# Designing a minibinder for a NifU C-terminal domain protein

The target is the NIF system FeS cluster assembly NifU C-terminal domain-containing protein from an unclassified Porphyromonas.

Target sequence: MNALSFNTENVSEVLSKRVRPLLLQHGGDLELVEVKGKLIRVRFLGSCSSCPSLNDTMERVVQSIVREAFGDDTLQVALRQGVSEDLLQQAKAILRQRKLQP

Starting minibinder: SIEALSPEMQDLFEEFLDVIEEDGLDEATKFLKKKFGGDEKRTKETSQMFMSVLQEIKEMMKRQNN

Co-folded model of the target and the binder:
């Protein structure tokens, strides 16, 4: 398999096609935060927050996948738990609605 | 569930969400720890409760978009 050109669009594509399906099986998702030099920052969304060791394992898996896709063993992935913008806004909307309904 | 939160916990939950939005989940957890005077157990229990509420909301969103 030919290595892909390293850029933000191709990083997003690799994550969407190779990583996202694995996370969806467990009720999770991911969001690309930024690509800065050899560092790929990814936010891990909506999965089991009581499994901290899963984040470390998933970070290594994602790093392996992107290194293979781009043919560059110097690529590093920083994976942190997060909450999607859509979920944040929905949660805030629910809280505002409850404050307005005594 | 979100209905089970006291008004004080609902306010804290909103602050927690604001910190997640601005600075990320790790910073939101530190915010809770500071709020609880460094009480690790209370911080962990509260953050787990808040994340459970978020998961319930996510599932409601899925059913509404079904």
């Amino acid at each position: 398999m030919n290595a892909l050109s390293f850029n933000t669009e191709n990083v997003s594509e690799v994550l969407s096609k190779r990583v996202r399906p694995l996370l969806l099986q467990h009720g999770g998702d991911l969001e690309l935060v930024e690509v800065k030099g050899k560092l790929i920052r990814v936010r891990f969304l909506g999965s089991c927050s009581s499994c901290p060791s899963l984040n470390d394992t998933m970070e290594r898996v994602v790093q392996s996948i992107v290194r293979e896709a781009f043919g560059d063993d110097t690529l590093q992935v920083a994976l942190r738990q997060g909450v999607s913008e859509d979920l944040l806004q929905q949660a805030k909307a629910i809280l505002r609605q409850r404050k307005l309904q005594p | 569930s979100i209905e089970a939160l006291s008004p004080e916990m609902q306010d804290l939950f909103e602050e927690f969400l604001d910190v997640i939005e601005e600075d990320g989940l790790d910073e939101a957890t530190k915010f809770l720890k500071k709020k609880f005077g460094g009480d690790e157990k209370r911080t962990k229990e509260t953050s787990q409760m808040f994340m459970s509420v978020l998961q319930e909301i996510k599932e409601m969103m899925k059913r509404q978009n079904n």

All structures here, and the effect of every sequence change, are computed predictions rather than measurements.

1. Should the binder carry L25R, its affinity for the target is predicted to fall. Leu25, in the binder's second helix, rests against Gln81 on a target strand. With arginine there, no reliable bound structure emerges. A long, charged side chain may be a poor substitute for leucine's compact, nonpolar surface, and the starting sequence remains the working design.

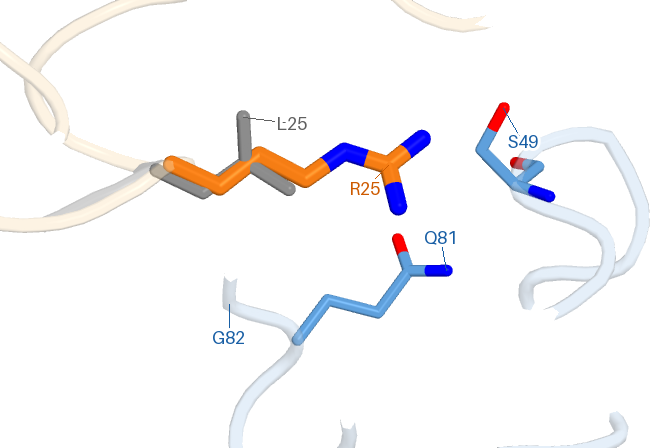
L25R overlaid on the earlier design's pose near target Ser49, Gln81 and Gly82, with the old side chain gray, the new one orange and target residues blue. Throughout, dashed lines are the polar contacts of just the one model drawn; only those that persist from model to model count as bonds in the text.

2. For predicted binding, F13M makes little difference. Phe13, in the first helix, lies against the target's Leu95, and methionine does too, suggesting that this contact needs no aromatic ring. The binder's Glu14 trades its own contact with Leu95 for a salt bridge to target Arg96. The working design keeps Phe13.

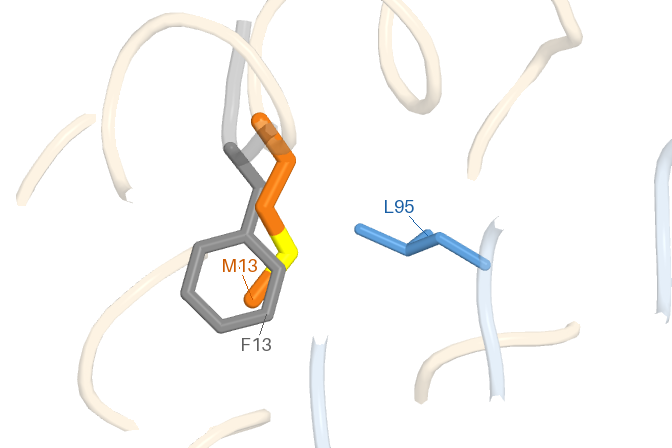
F13M beside target Leu95.

3. If L25S goes ahead, the working design is expected to be the better binder, so the change is dropped. Serine offers little surface to replace leucine's packing on target Gln81, and the complex cannot be placed with confidence. Since large arginine and small serine both fare poorly, the likely common cause is the loss of hydrophobic leucine.

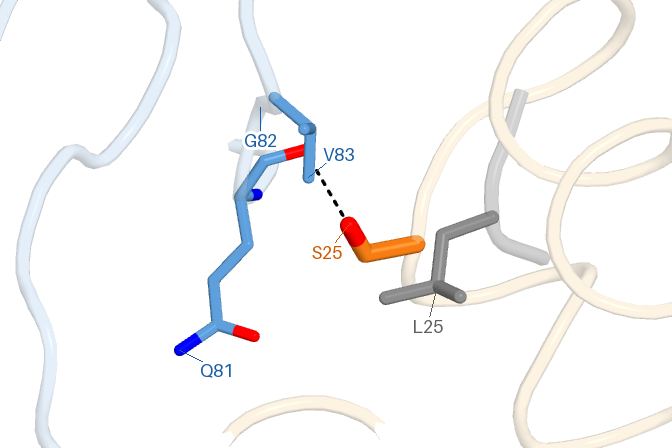
L25S near target Gln81, Gly82 and Val83.

4. With E21T, modelled affinity holds steady. In the first helix, Glu21 touches the target's Leu88, hydrogen-bonds to Gln89 and forms a salt bridge with Lys92, but also sits near the like-charged Glu85. Threonine replaces all this with a hydrogen bond to Lys92. Relief from repulsion may offset the lost contacts. Glu21 stays.

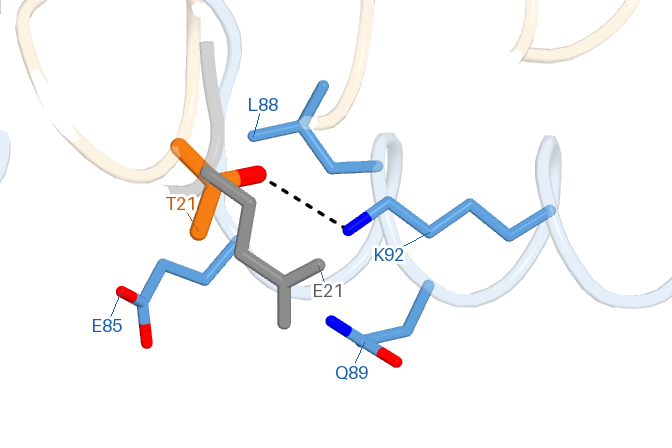
E21T with target Glu85, Leu88, Gln89 and Lys92.

5. L54Q is harmful to predicted binding and is set aside. Leu54, in the third helix, packs against the target's Val83 and Leu87, and the glutamine mutant has no dependable docked arrangement. Pressing a polar amide onto these greasy side chains would probably cost it hydrogen bonds to water with nothing in return.

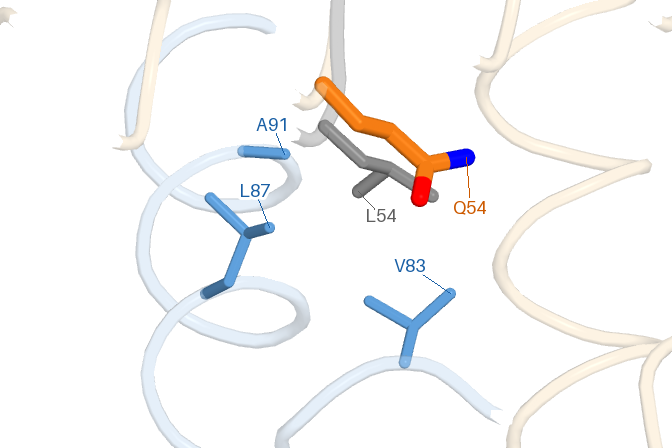
L54Q near target Val83, Leu87 and Ala91.

6. The M61E mutant is predicted to match the working design. Met61, late in the third helix, lies across Asp86, Leu87 and Gln90 of a target helix. Glutamate gives up that packing and brings a negative charge close to Asp86, but it hydrogen-bonds to Gln90, which may compensate. The change is not kept.

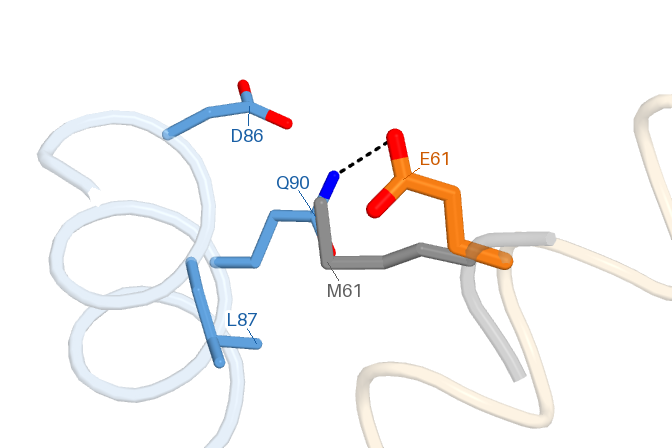
M61E facing target Asp86, Leu87 and Gln90.

7. Should the binder carry M60L, its computed affinity stays about level. Neither methionine nor leucine at this third-helix position holds a consistent contact with the target, which may be why the swap matters so little. A distant salt bridge appears between binder Glu3 and target Arg98 without evident benefit, and Met60 remains.

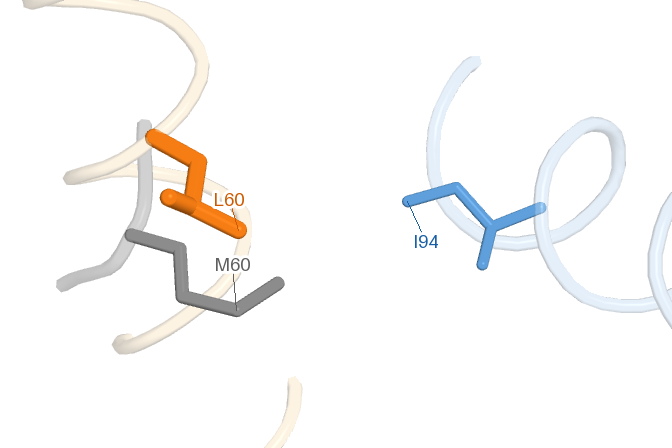
M60L with target Ile94.

8. For modelled binding, M61Q is inconsequential. Glutamine only grazes target Gln90, where methionine also reaches Asp86 and Leu87. Elsewhere, binder Glu3 and Glu14 pair with target Arg98 and Arg96. Met61 is retained, though the tolerance of both glutamate and glutamine suggests that its packing is dispensable.

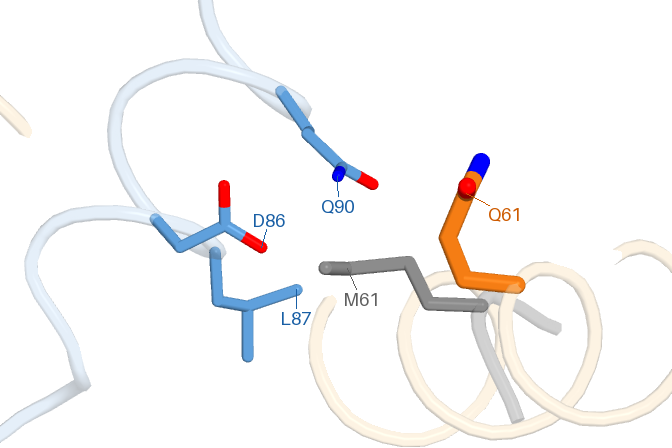
M61Q alongside target Asp86, Leu87 and Gln90.

9. If E3V goes ahead, mutant and working design are expected to bind about equally well. Glu3, in the binder's opening loop, leans on the target's Arg98, and valine does the same. The negative charge seems to add little here, and the working design is unchanged.

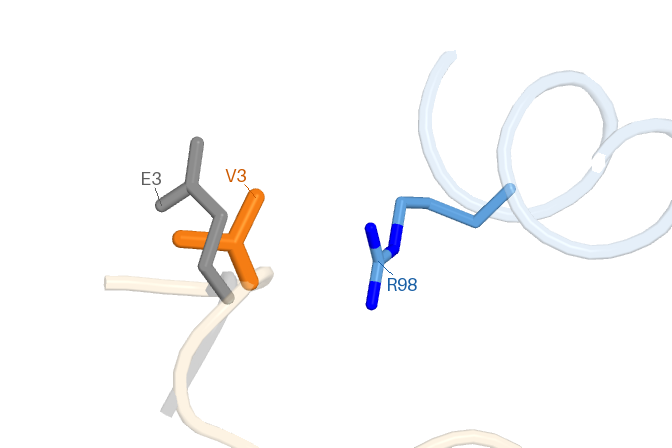
E3V next to target Arg98.

10. With L54I, predicted affinity is essentially the same. Isoleucine preserves leucine's packing on target Val83 and Leu87, while the Glu3 and Glu14 bridges to target Arg98 and Arg96 turn up again. Set beside the glutamine mutant, this suggests that position 54 needs hydrophobicity more than an exact shape. Leu54 stays.

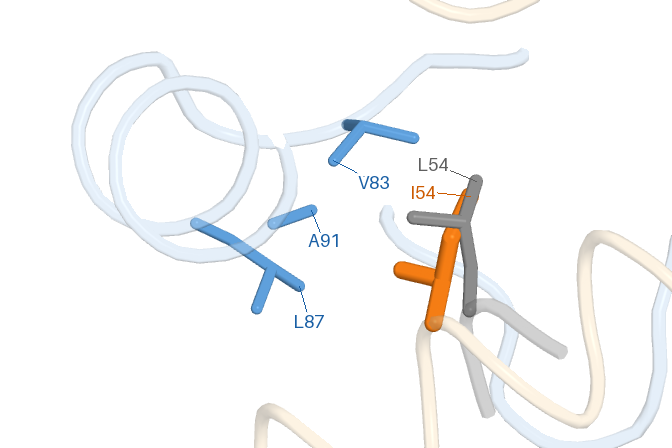
L54I near target Val83, Leu87 and Ala91.

11. I20Y weakens predicted binding and is discarded. Ile20, in the first helix, nestles against the target's Val83 and Leu88. Tyrosine leaves the binding geometry uncertain, so there are no trustworthy new contacts to compare. Its bulky ring and polar hydroxyl may not fit the space that isoleucine fills.

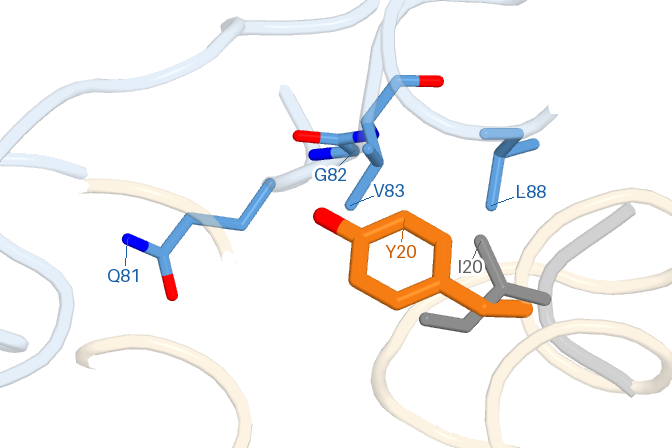
I20Y overlaid on the earlier design's pose, near target Gln81, Gly82, Val83 and Leu88.

12. The Q55I mutant is predicted to outperform the working design, and takes its place. Gln55, in the third helix, has no lasting contact with the target, whereas isoleucine settles onto Gly28 and Asp29, where a target loop meets a strand. Glycine leaves its backbone exposed, plausibly a good landing place for a nonpolar side chain. The binder's Gln48 now touches target Ser47, and its Lys58 forms a salt bridge with Asp29 while nearing the like-charged Arg20. The gain probably comes from engaging this additional patch.

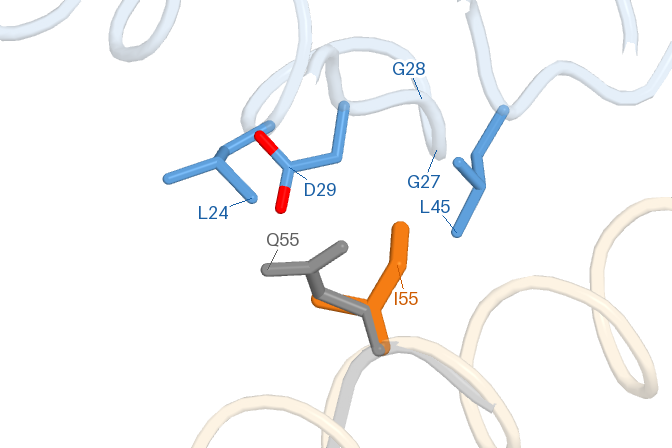
Q55I near target Leu24, Gly27, Gly28, Asp29 and Leu45, with the old binder overlaid on the new pose.

13. Should the binder also carry D11E, its expected affinity hardly moves. Asp11, in the first helix, forms a salt bridge with the target's Lys99, and the longer glutamate keeps it. Flexible lysine can presumably accommodate either length. The working design retains Asp11.

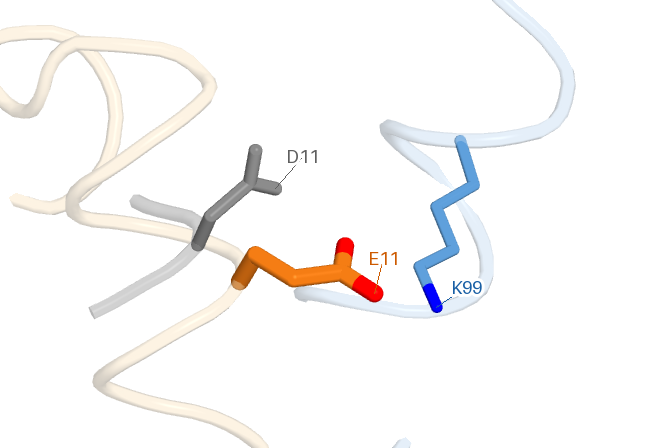
D11E with target Lys99.

14. For computed binding, K62L is neutral. Lys62, near the end of the third helix, puts a positive charge close to the target's Arg20. Leucine removes that pairing but makes no stable contact of its own, so easing the repulsion appears insufficient by itself. The change is not carried forward.

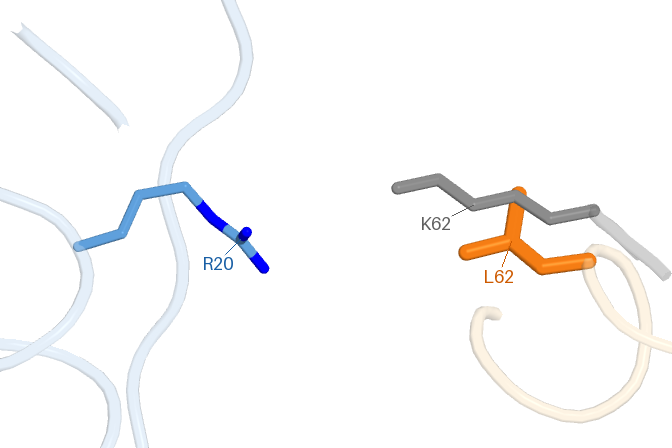
K62L near target Arg20.

15. If S47V goes ahead, the working design is predicted to be matched. The binder's Ser47, in the third helix, hydrogen-bonds to the backbone of a target loop residue that happens also to be Ser47. Valine has no hydroxyl and packs against that residue instead, apparently an even trade. Serine stays.

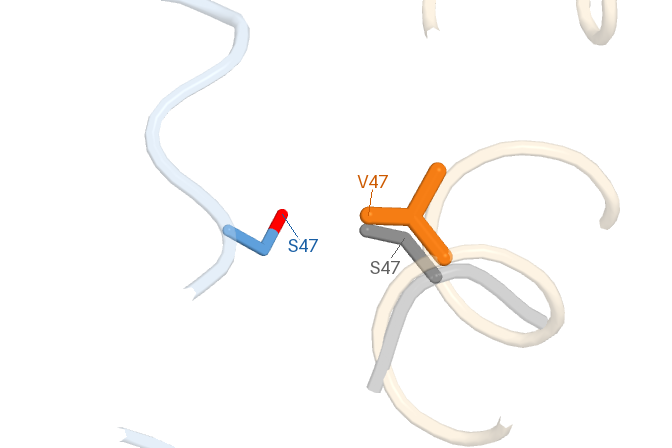
The binder's S47V beside the target's Ser47.

16. With M51I, modelled affinity rises, and the change joins Q55I in the working design. Met51, in the third helix, touches target Leu45 and Gly46, while isoleucine touches only Leu45. Binder Leu54 now reaches Leu45 too, and Gln48 loses its packing on target Ser47. The contacts alone do not clearly explain the gain, though a shorter, less flexible side chain may let the helix sit more snugly on Leu45.

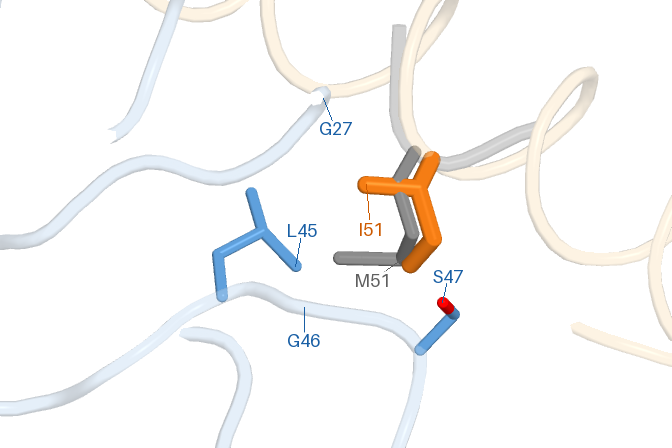
M51I near target Gly27, Leu45, Gly46 and Ser47.

17. K62E benefits predicted binding and is kept. Where lysine faces target Arg20 with a like charge, glutamate forms a salt bridge, although it also lies near the acidic Asp29. The binder's Glu59 gives up both its bridge to Arg20 and its own closeness to Asp29. Meanwhile, binder Lys58 packs against Asp29 and Glu3 pairs with Arg98. Since leucine here is neutral, the benefit likely depends on supplying an opposite charge as well as removing the repulsion.

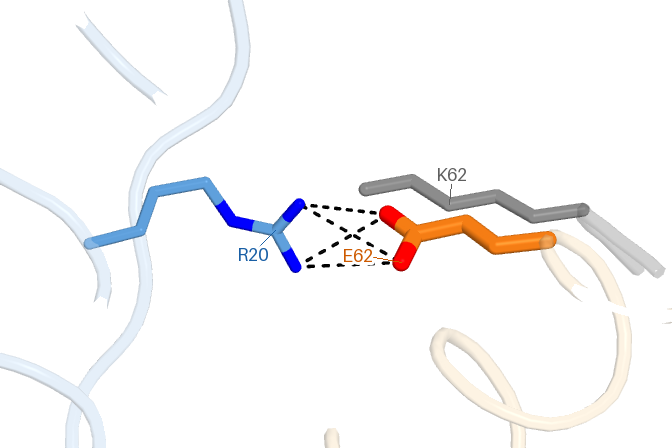
K62E facing target Arg20.

The best design overall carries M51I/Q55I/K62E, all in the third helix. It is predicted to bind far better than the starting design, with a confidently modelled interface.

Final sequence: SIEALSPEMQDLFEEFLDVIEEDGLDEATKFLKKKFGGDEKRTKETSQMFISVLIEIKEMMERQNN

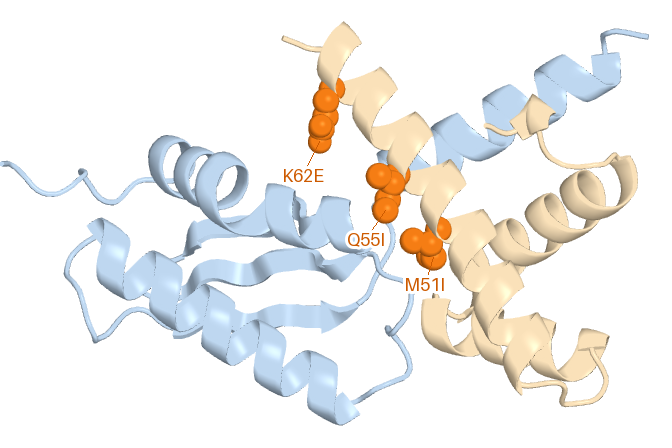
The whole final complex, with the target pale blue, the binder pale orange and side chains that differ from the start as orange spheres.

What the predictions favor against this target is a hydrophobic core of contacts, extended onto a neighboring patch. Binder Leu17, Ile20, Leu54 and Ile57 cover the target's Val83 and the helical face running through Leu87, Leu88, Ala91 and Ile94, with Leu25 on Gln81 nearby. Positions 20, 25 and 54 appear to need medium-sized aliphatic side chains, while Leu17 and Ile57 remain untested. Isoleucines at 51 and 55 suit the patch around target Gly28, Asp29, Leu45 and Gly46, and glutamate at 62 complements Arg20.

Elsewhere the predictions are more forgiving. Position 13 takes phenylalanine or methionine against target Leu95, position 11 takes either acid opposite Lys99, and positions 3, 21, 47, 60 and 61 tolerate the replacements tried. The choices to avoid are tyrosine at 20, arginine or serine at 25, and glutamine at 54, each of which costs predicted affinity and a well-defined complex.